# Side-chain swaps in a nanobody against an LprI-like protein

The target is the lysozyme inhibitor LprI-like N-terminal domain-containing protein from *Algibacter mikhailovii*.

Target sequence: MCNSENLSMKLTFGLFFLLILNINSQNLSHELEIIEKENQECLDKGKFMFNCSVKYYQENDSLLNIVYNKIERNLNSEEKLKIRESQIEWLELRDKEFKKINSENTGFGNGLDDKMFKYQKKAEFVSERIKYLINEFLKALGE

Starting nanobody, numbered sequentially along the chain: QVQLQESGGGLVQPGGSLRLSCAASGTTSRFNAMGWYRQAPGKERELVASIMTPSSIKYAESVEGRFTISRDNVKNTLYLQMNSLKPEDTAMYYCRDMWYNSWGQGTQVTVSS

The two are predicted to dock like this:
Amino acid sequence: MCNSENLSMKLTFGLFFLLILNINSQNLSHELEIIEKENQECLDKGKFMFNCSVKYYQENDSLLNIVYNKIERNLNSEEKLKIRESQIEWLELRDKEFKKINSENTGFGNGLDDKMFKYQKKAEFVSERIKYLINEFLKALGE
Amino acid sequence: QVQLQESGGGLVQPGGSLRLSCAASGTTSRFNAMGWYRQAPGKERELVASIMTPSSIKYAESVEGRFTISRDNVKNTLYLQMNSLKPEDTAMYYCRDMWYNSWGQGTQVTVSS
């Protein structure tokens, strides 16, 4: 007795997981777009731009954690090990990049404008990692 | 990648005025963070003026009150209005995109006594 219901259920669950992962990727990309748009709107007001930059950094850092956790939870054990290793390596790169950013001569002195610019650069570095993780998700779906 | 092209330099008498332009093409700065630097012969390149937003502008003390930096976001062009020019303002003037750390080739300003 061939169990066609089990095969259909496996195919349905496989297609359902692919749809869930694709929807999550679209939602996460949209969240990043909102964060970027709100940052630009905050800066365009021309007041409290340091606060805009701290918030922008914090939102990217928080979204990175959300994105990483959503991806990791949907991976098998072998894939989880690979993404965990990738994340550890990236955190080391981030620490090096943040030291480089902190030591830059920005041309804005050593006050709030300098700190604002540095927070924006750090946020963008984190944002690029978010984009990379989302794209890796899409690669898995598209193959 | 951003490409920068300065123009507007030249020879001017003390007390005169010049307006420098820097046209940016390619990927624009996220912040429109740009600056003017200058280098006199035998000296290090120094910041003259920088702009991050219309409300976040910095000048070197030696040019404050005489020079005005501005940016046209539609044309993606940075300007430096230089008034009350002095012989010590003689230098090669460079435009910098501070986000990409890209430089133009420079435009010569010569203030003859």

All structures and changes in binding are computational predictions, and none has been checked by measurement.

## Round 1: Arg30Lys and Ala33Gly

With Arg30Lys and Ala33Gly in CDR1, the nanobody is predicted to bind worse, so the starting design remains the current lead. Its Arg30 forms salt bridges with target Glu36 and Glu124, and its Ala33 rests against target Phe117. Lysine keeps the charge without arginine's broad guanidinium group, and glycine removes a methyl. Either could matter, but the variant cannot be placed reliably on the target.

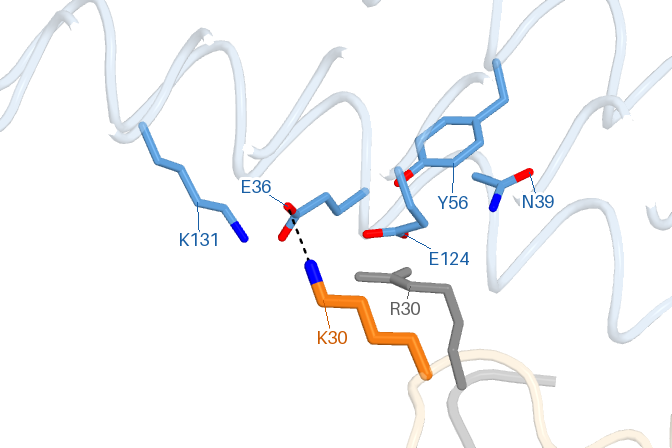
Arg30Lys, with the old side chain in gray, the new one in orange, and target Glu36, Asn39, Tyr56, Glu124 and Lys131 in blue. Here and below, any dashes link polar atoms that lie close in one sampled model; the discussion ignores those that don't recur across predictions.

## Round 2: Ser56Tyr

The CDR2 swap Ser56Tyr brings a large predicted gain and becomes the current lead. Serine makes a hydrogen bond to target Asp113. Tyrosine preserves that bond while also packing against target Met49 and Asp113, so the gain plausibly comes from covering more surface without giving up a polar partner. Binder Ser55 also gains a hydrogen bond to the backbone of target Asp44.

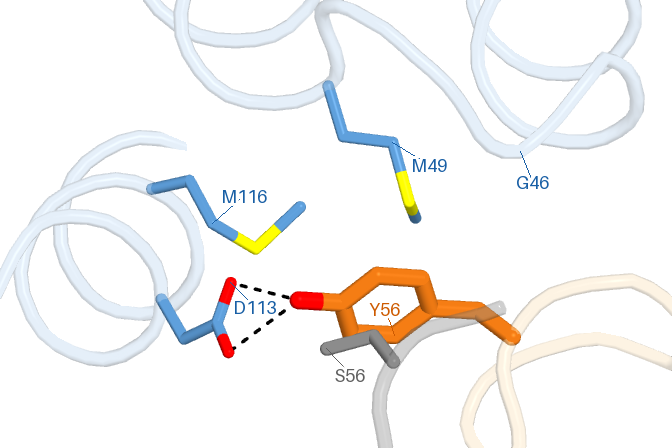
Ser56Tyr beside target Gly46, Met49, Asp113 and Met116.

## Round 3: Arg30Gln and Phe31Met

A variant carrying Arg30Gln and Phe31Met greatly underperforms the current lead in silico. Binder Arg30 hydrogen-bonds to target Gln40 and pairs with Glu124, whereas neutral glutamine only grazes Glu124. Binder Phe31 touches target Leu43, Phe117 and Gln120, of which methionine retains just Gln120. Charge pairing and packing decline together, so their effects cannot be separated.

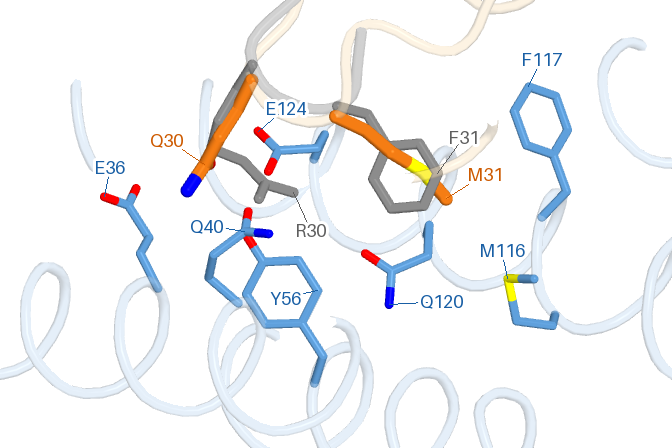
Arg30Gln and Phe31Met near target Glu36, Gln40, Phe117, Gln120 and Glu124.

## Round 4: Arg30Lys and Trp99Phe

Arg30Lys with Trp99Phe is far less likely to bind, by the model, and is dropped. In the current lead, Trp99 of CDR3 lies against target Phe117, Gln120, Lys121 and Glu124, with a backbone hydrogen bond to Lys121. A smaller ring may cover this patch poorly, and lysine may not reproduce arginine's bonds, but no dependable model of the complex is available to show it.

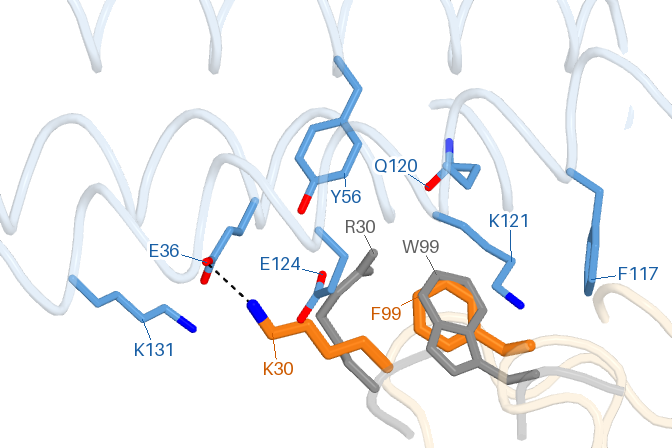
Trp99Phe and Arg30Lys among target Glu36, Phe117, Gln120, Lys121 and Glu124.

## Round 5: Thr53Met and Arg96Ser

Combining Thr53Met and Arg96Ser gives a large predicted loss, and neither is kept. Binder position 53 touches target Leu43 with either side chain. Binder Arg96, however, hydrogen-bonds to the backbone of target Asn105 and Thr106, while the much shorter serine finds no lasting contact. Releasing that loop may contribute, as may the loss of the bond from binder Ser55 to target Asp44.

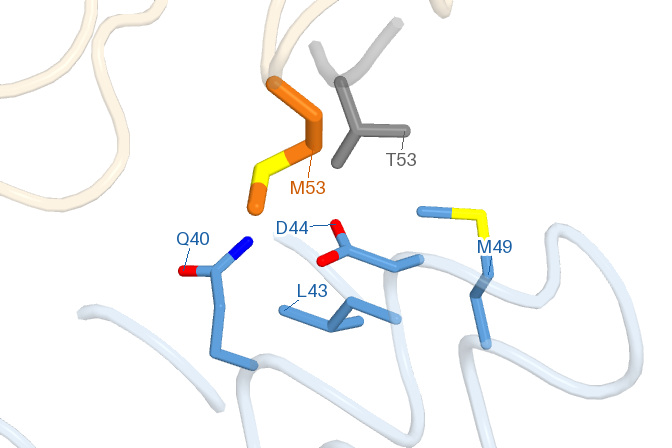
Thr53Met beside target Gln40, Leu43, Asp44 and Met49.

## Round 6: Phe31Leu and Met98Phe

The pair Phe31Leu and Met98Phe is superior by the score, and both swaps enter the current lead. In CDR3, Met98 contacts target Gly107 and Phe108, whereas phenylalanine contacts Phe108 and Phe117. Binder Leu31 keeps target Phe117 but gives up Leu43 and Gln120. A cluster of aromatic rings may outweigh that reduced packing, although neither swap is tested alone.

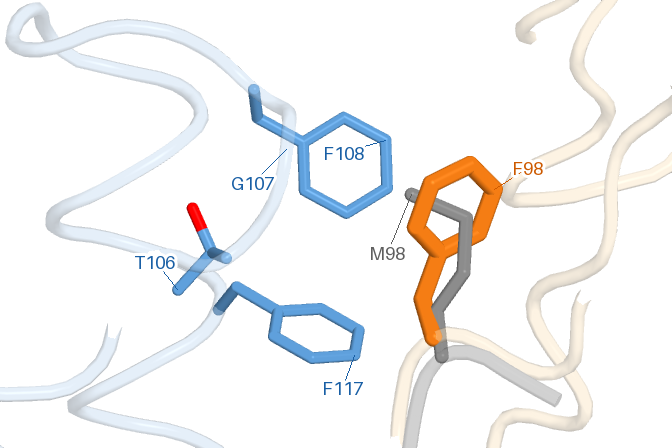
Met98Phe with target Thr106, Gly107, Phe108 and Phe117.

## Round 7: Tyr56Phe

On its own, the binder swap Tyr56Phe is predicted to bind worse, so tyrosine stays. The ring still lies against target Met49 and Asp113, but the hydrogen bond to Asp113 disappears. Because only a hydroxyl is removed, the comparison suggests that this bond adds something beyond the ring's packing.

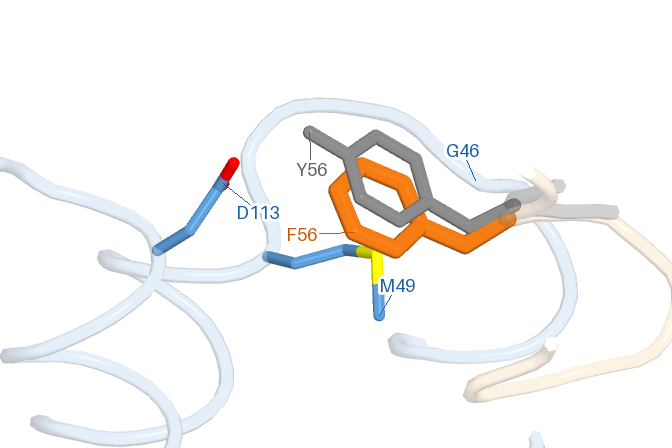
Tyr56Phe near target Gly46, Met49 and Asp113.

## Round 8: Leu31Met and Ser50Gln

With Leu31Met and Ser50Gln, the design outperforms the current lead in silico and replaces it. Binder Met31 keeps leucine's contact with target Phe117 and adds Met116. In CDR2, Ser50 has no persistent partner in the outgoing lead, whereas glutamine reaches target Phe108. Binder Met52 also picks up target Asp113. Longer, flexible side chains seem to fill out the interface, though the credit cannot be divided between them.

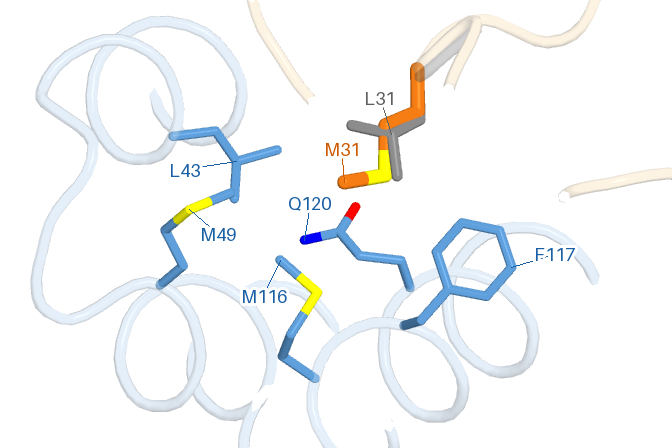
Leu31Met among target Leu43, Met49, Met116, Phe117 and Gln120.

## Round 9: Lys58Arg and Phe98Leu

Lys58Arg together with Phe98Leu is far inferior by the score and is set aside. Arginine preserves lysine's salt bridge to target Asp113, and leucine still touches target Phe108 and Phe117. Binder Met52 loses target Asp113, but the contacts hardly explain so large a drop. Leucine may be a poor substitute for a flat ring among aromatic neighbors.

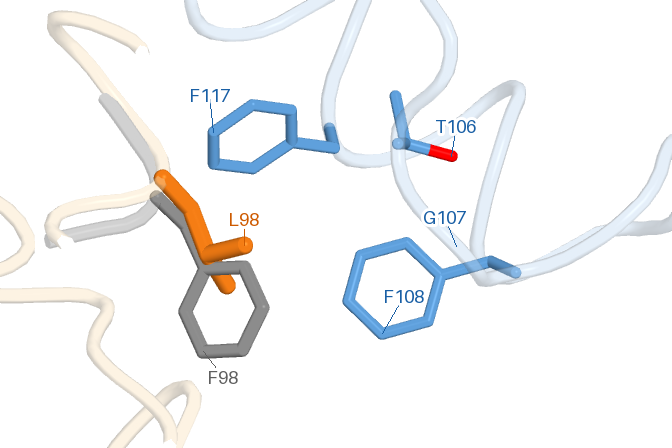
Phe98Leu beside target Thr106, Gly107, Phe108 and Phe117.

## Round 10: Arg30Tyr and Phe98Leu

Pairing Arg30Tyr with Phe98Leu produces a large predicted loss, leaving the current lead unchanged. Binder Arg30 bridges to target Glu36 and Glu124, despite the like charge of target Lys131 nearby. Tyrosine cannot form those salt bridges, and leucine again removes the ring at binder position 98. The variant's placement is uncertain, so these explanations rest on chemistry alone.

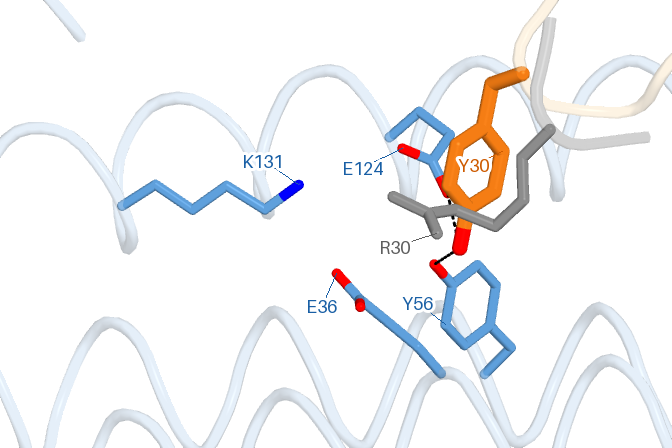
Arg30Tyr with target Glu36, Tyr56, Glu124 and Lys131.

## Round 11: Arg30Asp and Thr53Lys

Arg30Asp and Thr53Lys make the nanobody much less likely to bind, by the model, and are discarded. No trustworthy arrangement of the complex emerges. In the current lead's geometry, aspartate would probably be repelled by target Glu36 and Glu124, while lysine would bring a charge to where threonine meets the nonpolar target Leu43.

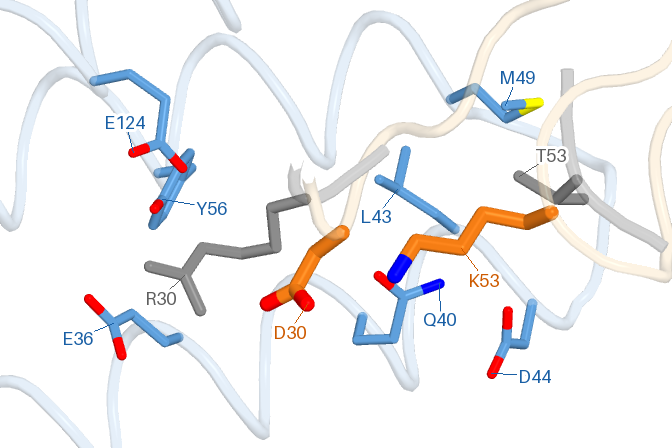
Arg30Asp and Thr53Lys, laid onto the earlier design's pose, near target Glu36, Gln40, Leu43, Asp44 and Glu124.

## Round 12: Ser55Gly and Trp99Gly

The variant with Ser55Gly and Trp99Gly is predicted to bind far worse and is not retained. It removes the serine that bonds to the backbone of target Asp44, along with the whole indole that covers target Phe117, Gln120, Lys121 and Glu124. Lost packing and looser loops are plausible causes, but the model settles on no clear binding mode.

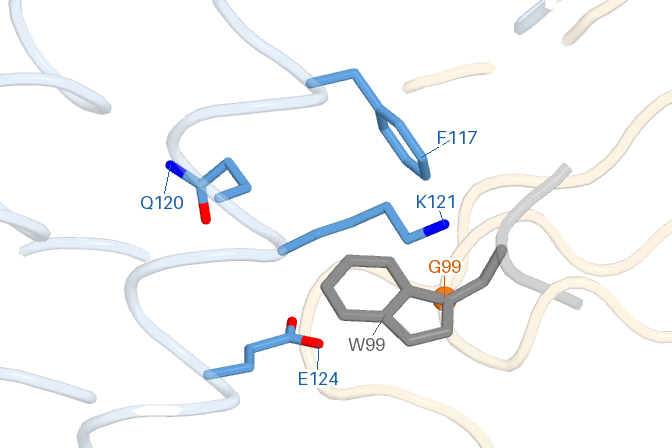
Trp99Gly beside target Phe117, Gln120, Lys121 and Glu124.

## Round 13: Pro54Ala and Trp99Tyr

Pro54Ala with Trp99Tyr underperforms heavily in silico, so the current lead stands. Tyrosine retains the backbone hydrogen bond and the packing with target Lys121 and Glu124 but misses Phe117 and Gln120, suggesting that one ring cannot span the patch. Binder Pro54 only brushes target Asp44 and alanine has no stable contact, yet proline may help shape CDR2: binder Met52 and Lys58 both lose target Asp113.

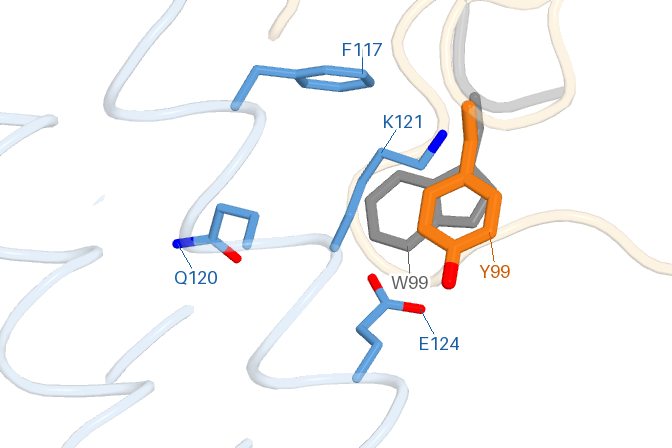
Trp99Tyr near target Phe117, Gln120, Lys121 and Glu124.

## Round 14: Ala33Phe and Trp99Lys

Introducing Ala33Phe and Trp99Lys gives a large predicted loss, and neither is carried forward. Where alanine scarcely reaches target Phe117, phenylalanine contacts Met116, Phe117 and Gln120. Lysine trades tryptophan's broad coverage for packing and a salt bridge with target Glu124. The nanobody shifts, however: its Arg30 loses target Glu124, and its Met31 leaves target Met116 and Phe117. The new contacts appear to come at the expense of established ones.

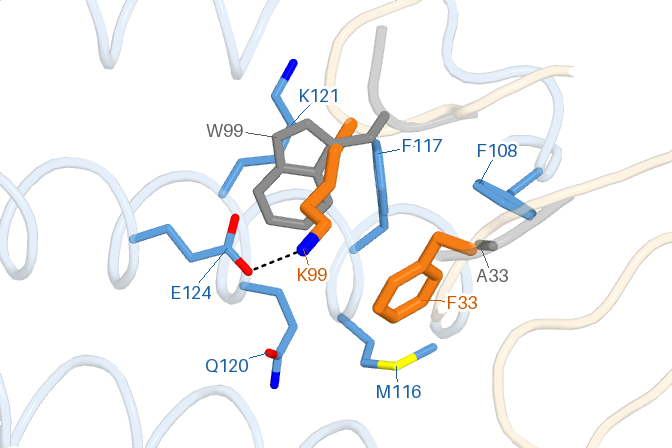
Trp99Lys and Ala33Phe among target Phe108, Met116, Phe117, Gln120, Lys121 and Glu124.

## Round 15: Met31Phe and Trp99Phe

Met31Phe with Trp99Phe is much inferior by the score and is rejected. Binder Phe31 adds target Leu43 and Gln120 to methionine's contacts. Binder Phe99, though, loses target Phe117, Gln120 and the backbone hydrogen bond to Lys121, and binder Arg30 no longer pairs with target Glu124. Extra packing in CDR1 apparently cannot make up the difference.

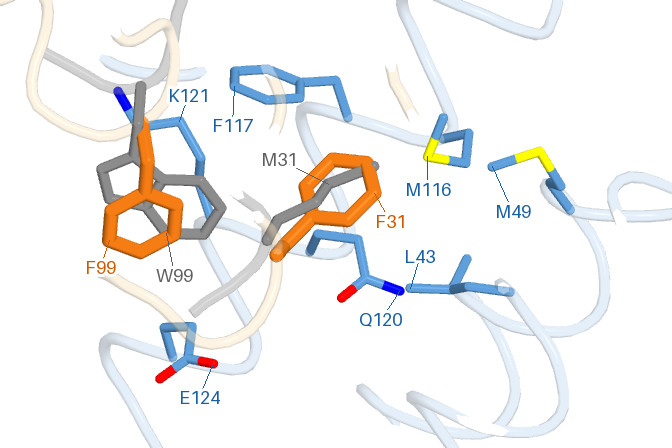
Met31Phe and Trp99Phe with target Leu43, Met116, Phe117, Gln120, Lys121 and Glu124.

## Round 16: Thr53His

The single swap Thr53His is predicted to bind far worse and is not adopted. Histidine exchanges threonine's contact with target Leu43 for hydrogen bonds to Gln40 and Asp44. Its CDR2 neighbors change partners: Ser55 loses target Asp44, Tyr56 trades target Met49 for Phe108, and Met52 trades target Asp113 for Phe117. The bulkier side chain probably disturbs more than its new bonds repay.

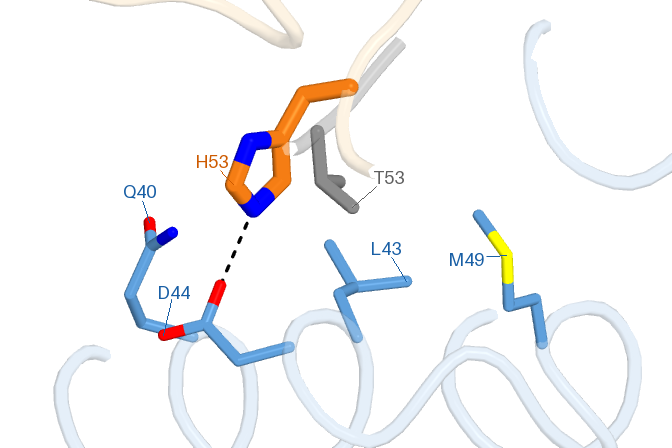
Thr53His beside target Gln40, Leu43, Asp44 and Met49.

## Phe31Met, Ser50Gln, Ser56Tyr and Met98Phe together

The best design overall is the one from round 8, which differs from the start by these four swaps. It is predicted to bind far better than the starting nanobody, and its interface is modelled with confidence.

Final sequence: QVQLQESGGGLVQPGGSLRLSCAASGTTSRMNAMGWYRQAPGKERELVAQIMTPSYIKYAESVEGRFTISRDNVKNTLYLQMNSLKPEDTAMYYCRDFWYNSWGQGTQVTVSS

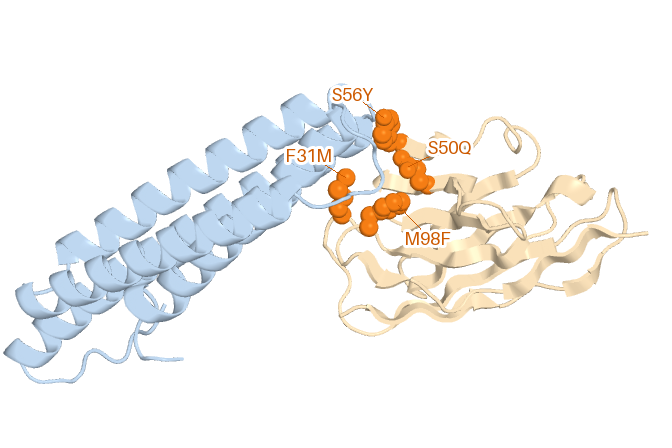
The whole final complex, with the target in pale blue, the binder in pale orange and the side chains that differ from the start as orange spheres.

## What the predictions favor

The clearest preference is for tyrosine at binder position 56, with its ring against target Met49 and its hydroxyl bonded to target Asp113. Single swaps support both this choice and compact threonine over histidine at position 53, beside target Leu43.

The predictions also favor binder Arg30 facing target Glu36 and Glu124, and binder Trp99 spread across target Phe117, Gln120, Lys121 and Glu124. Every variant replacing either fares worse, although each carries a second swap. Paired swaps likewise point to an aromatic ring at binder position 98 against target Phe108 and Phe117, a flexible methionine at 31 against target Met116 and Phe117, and a glutamine at 50 reaching target Phe108. Binder Met52, Ser55 and Lys58 complete the interface with packing, a hydrogen bond and a salt bridge, respectively.

The predictions argue against removing or reversing the charge at binder position 30, shrinking the side chain at 99, and enlarging the one at 53. Added contacts are favored mainly when they leave the core of the interface in place.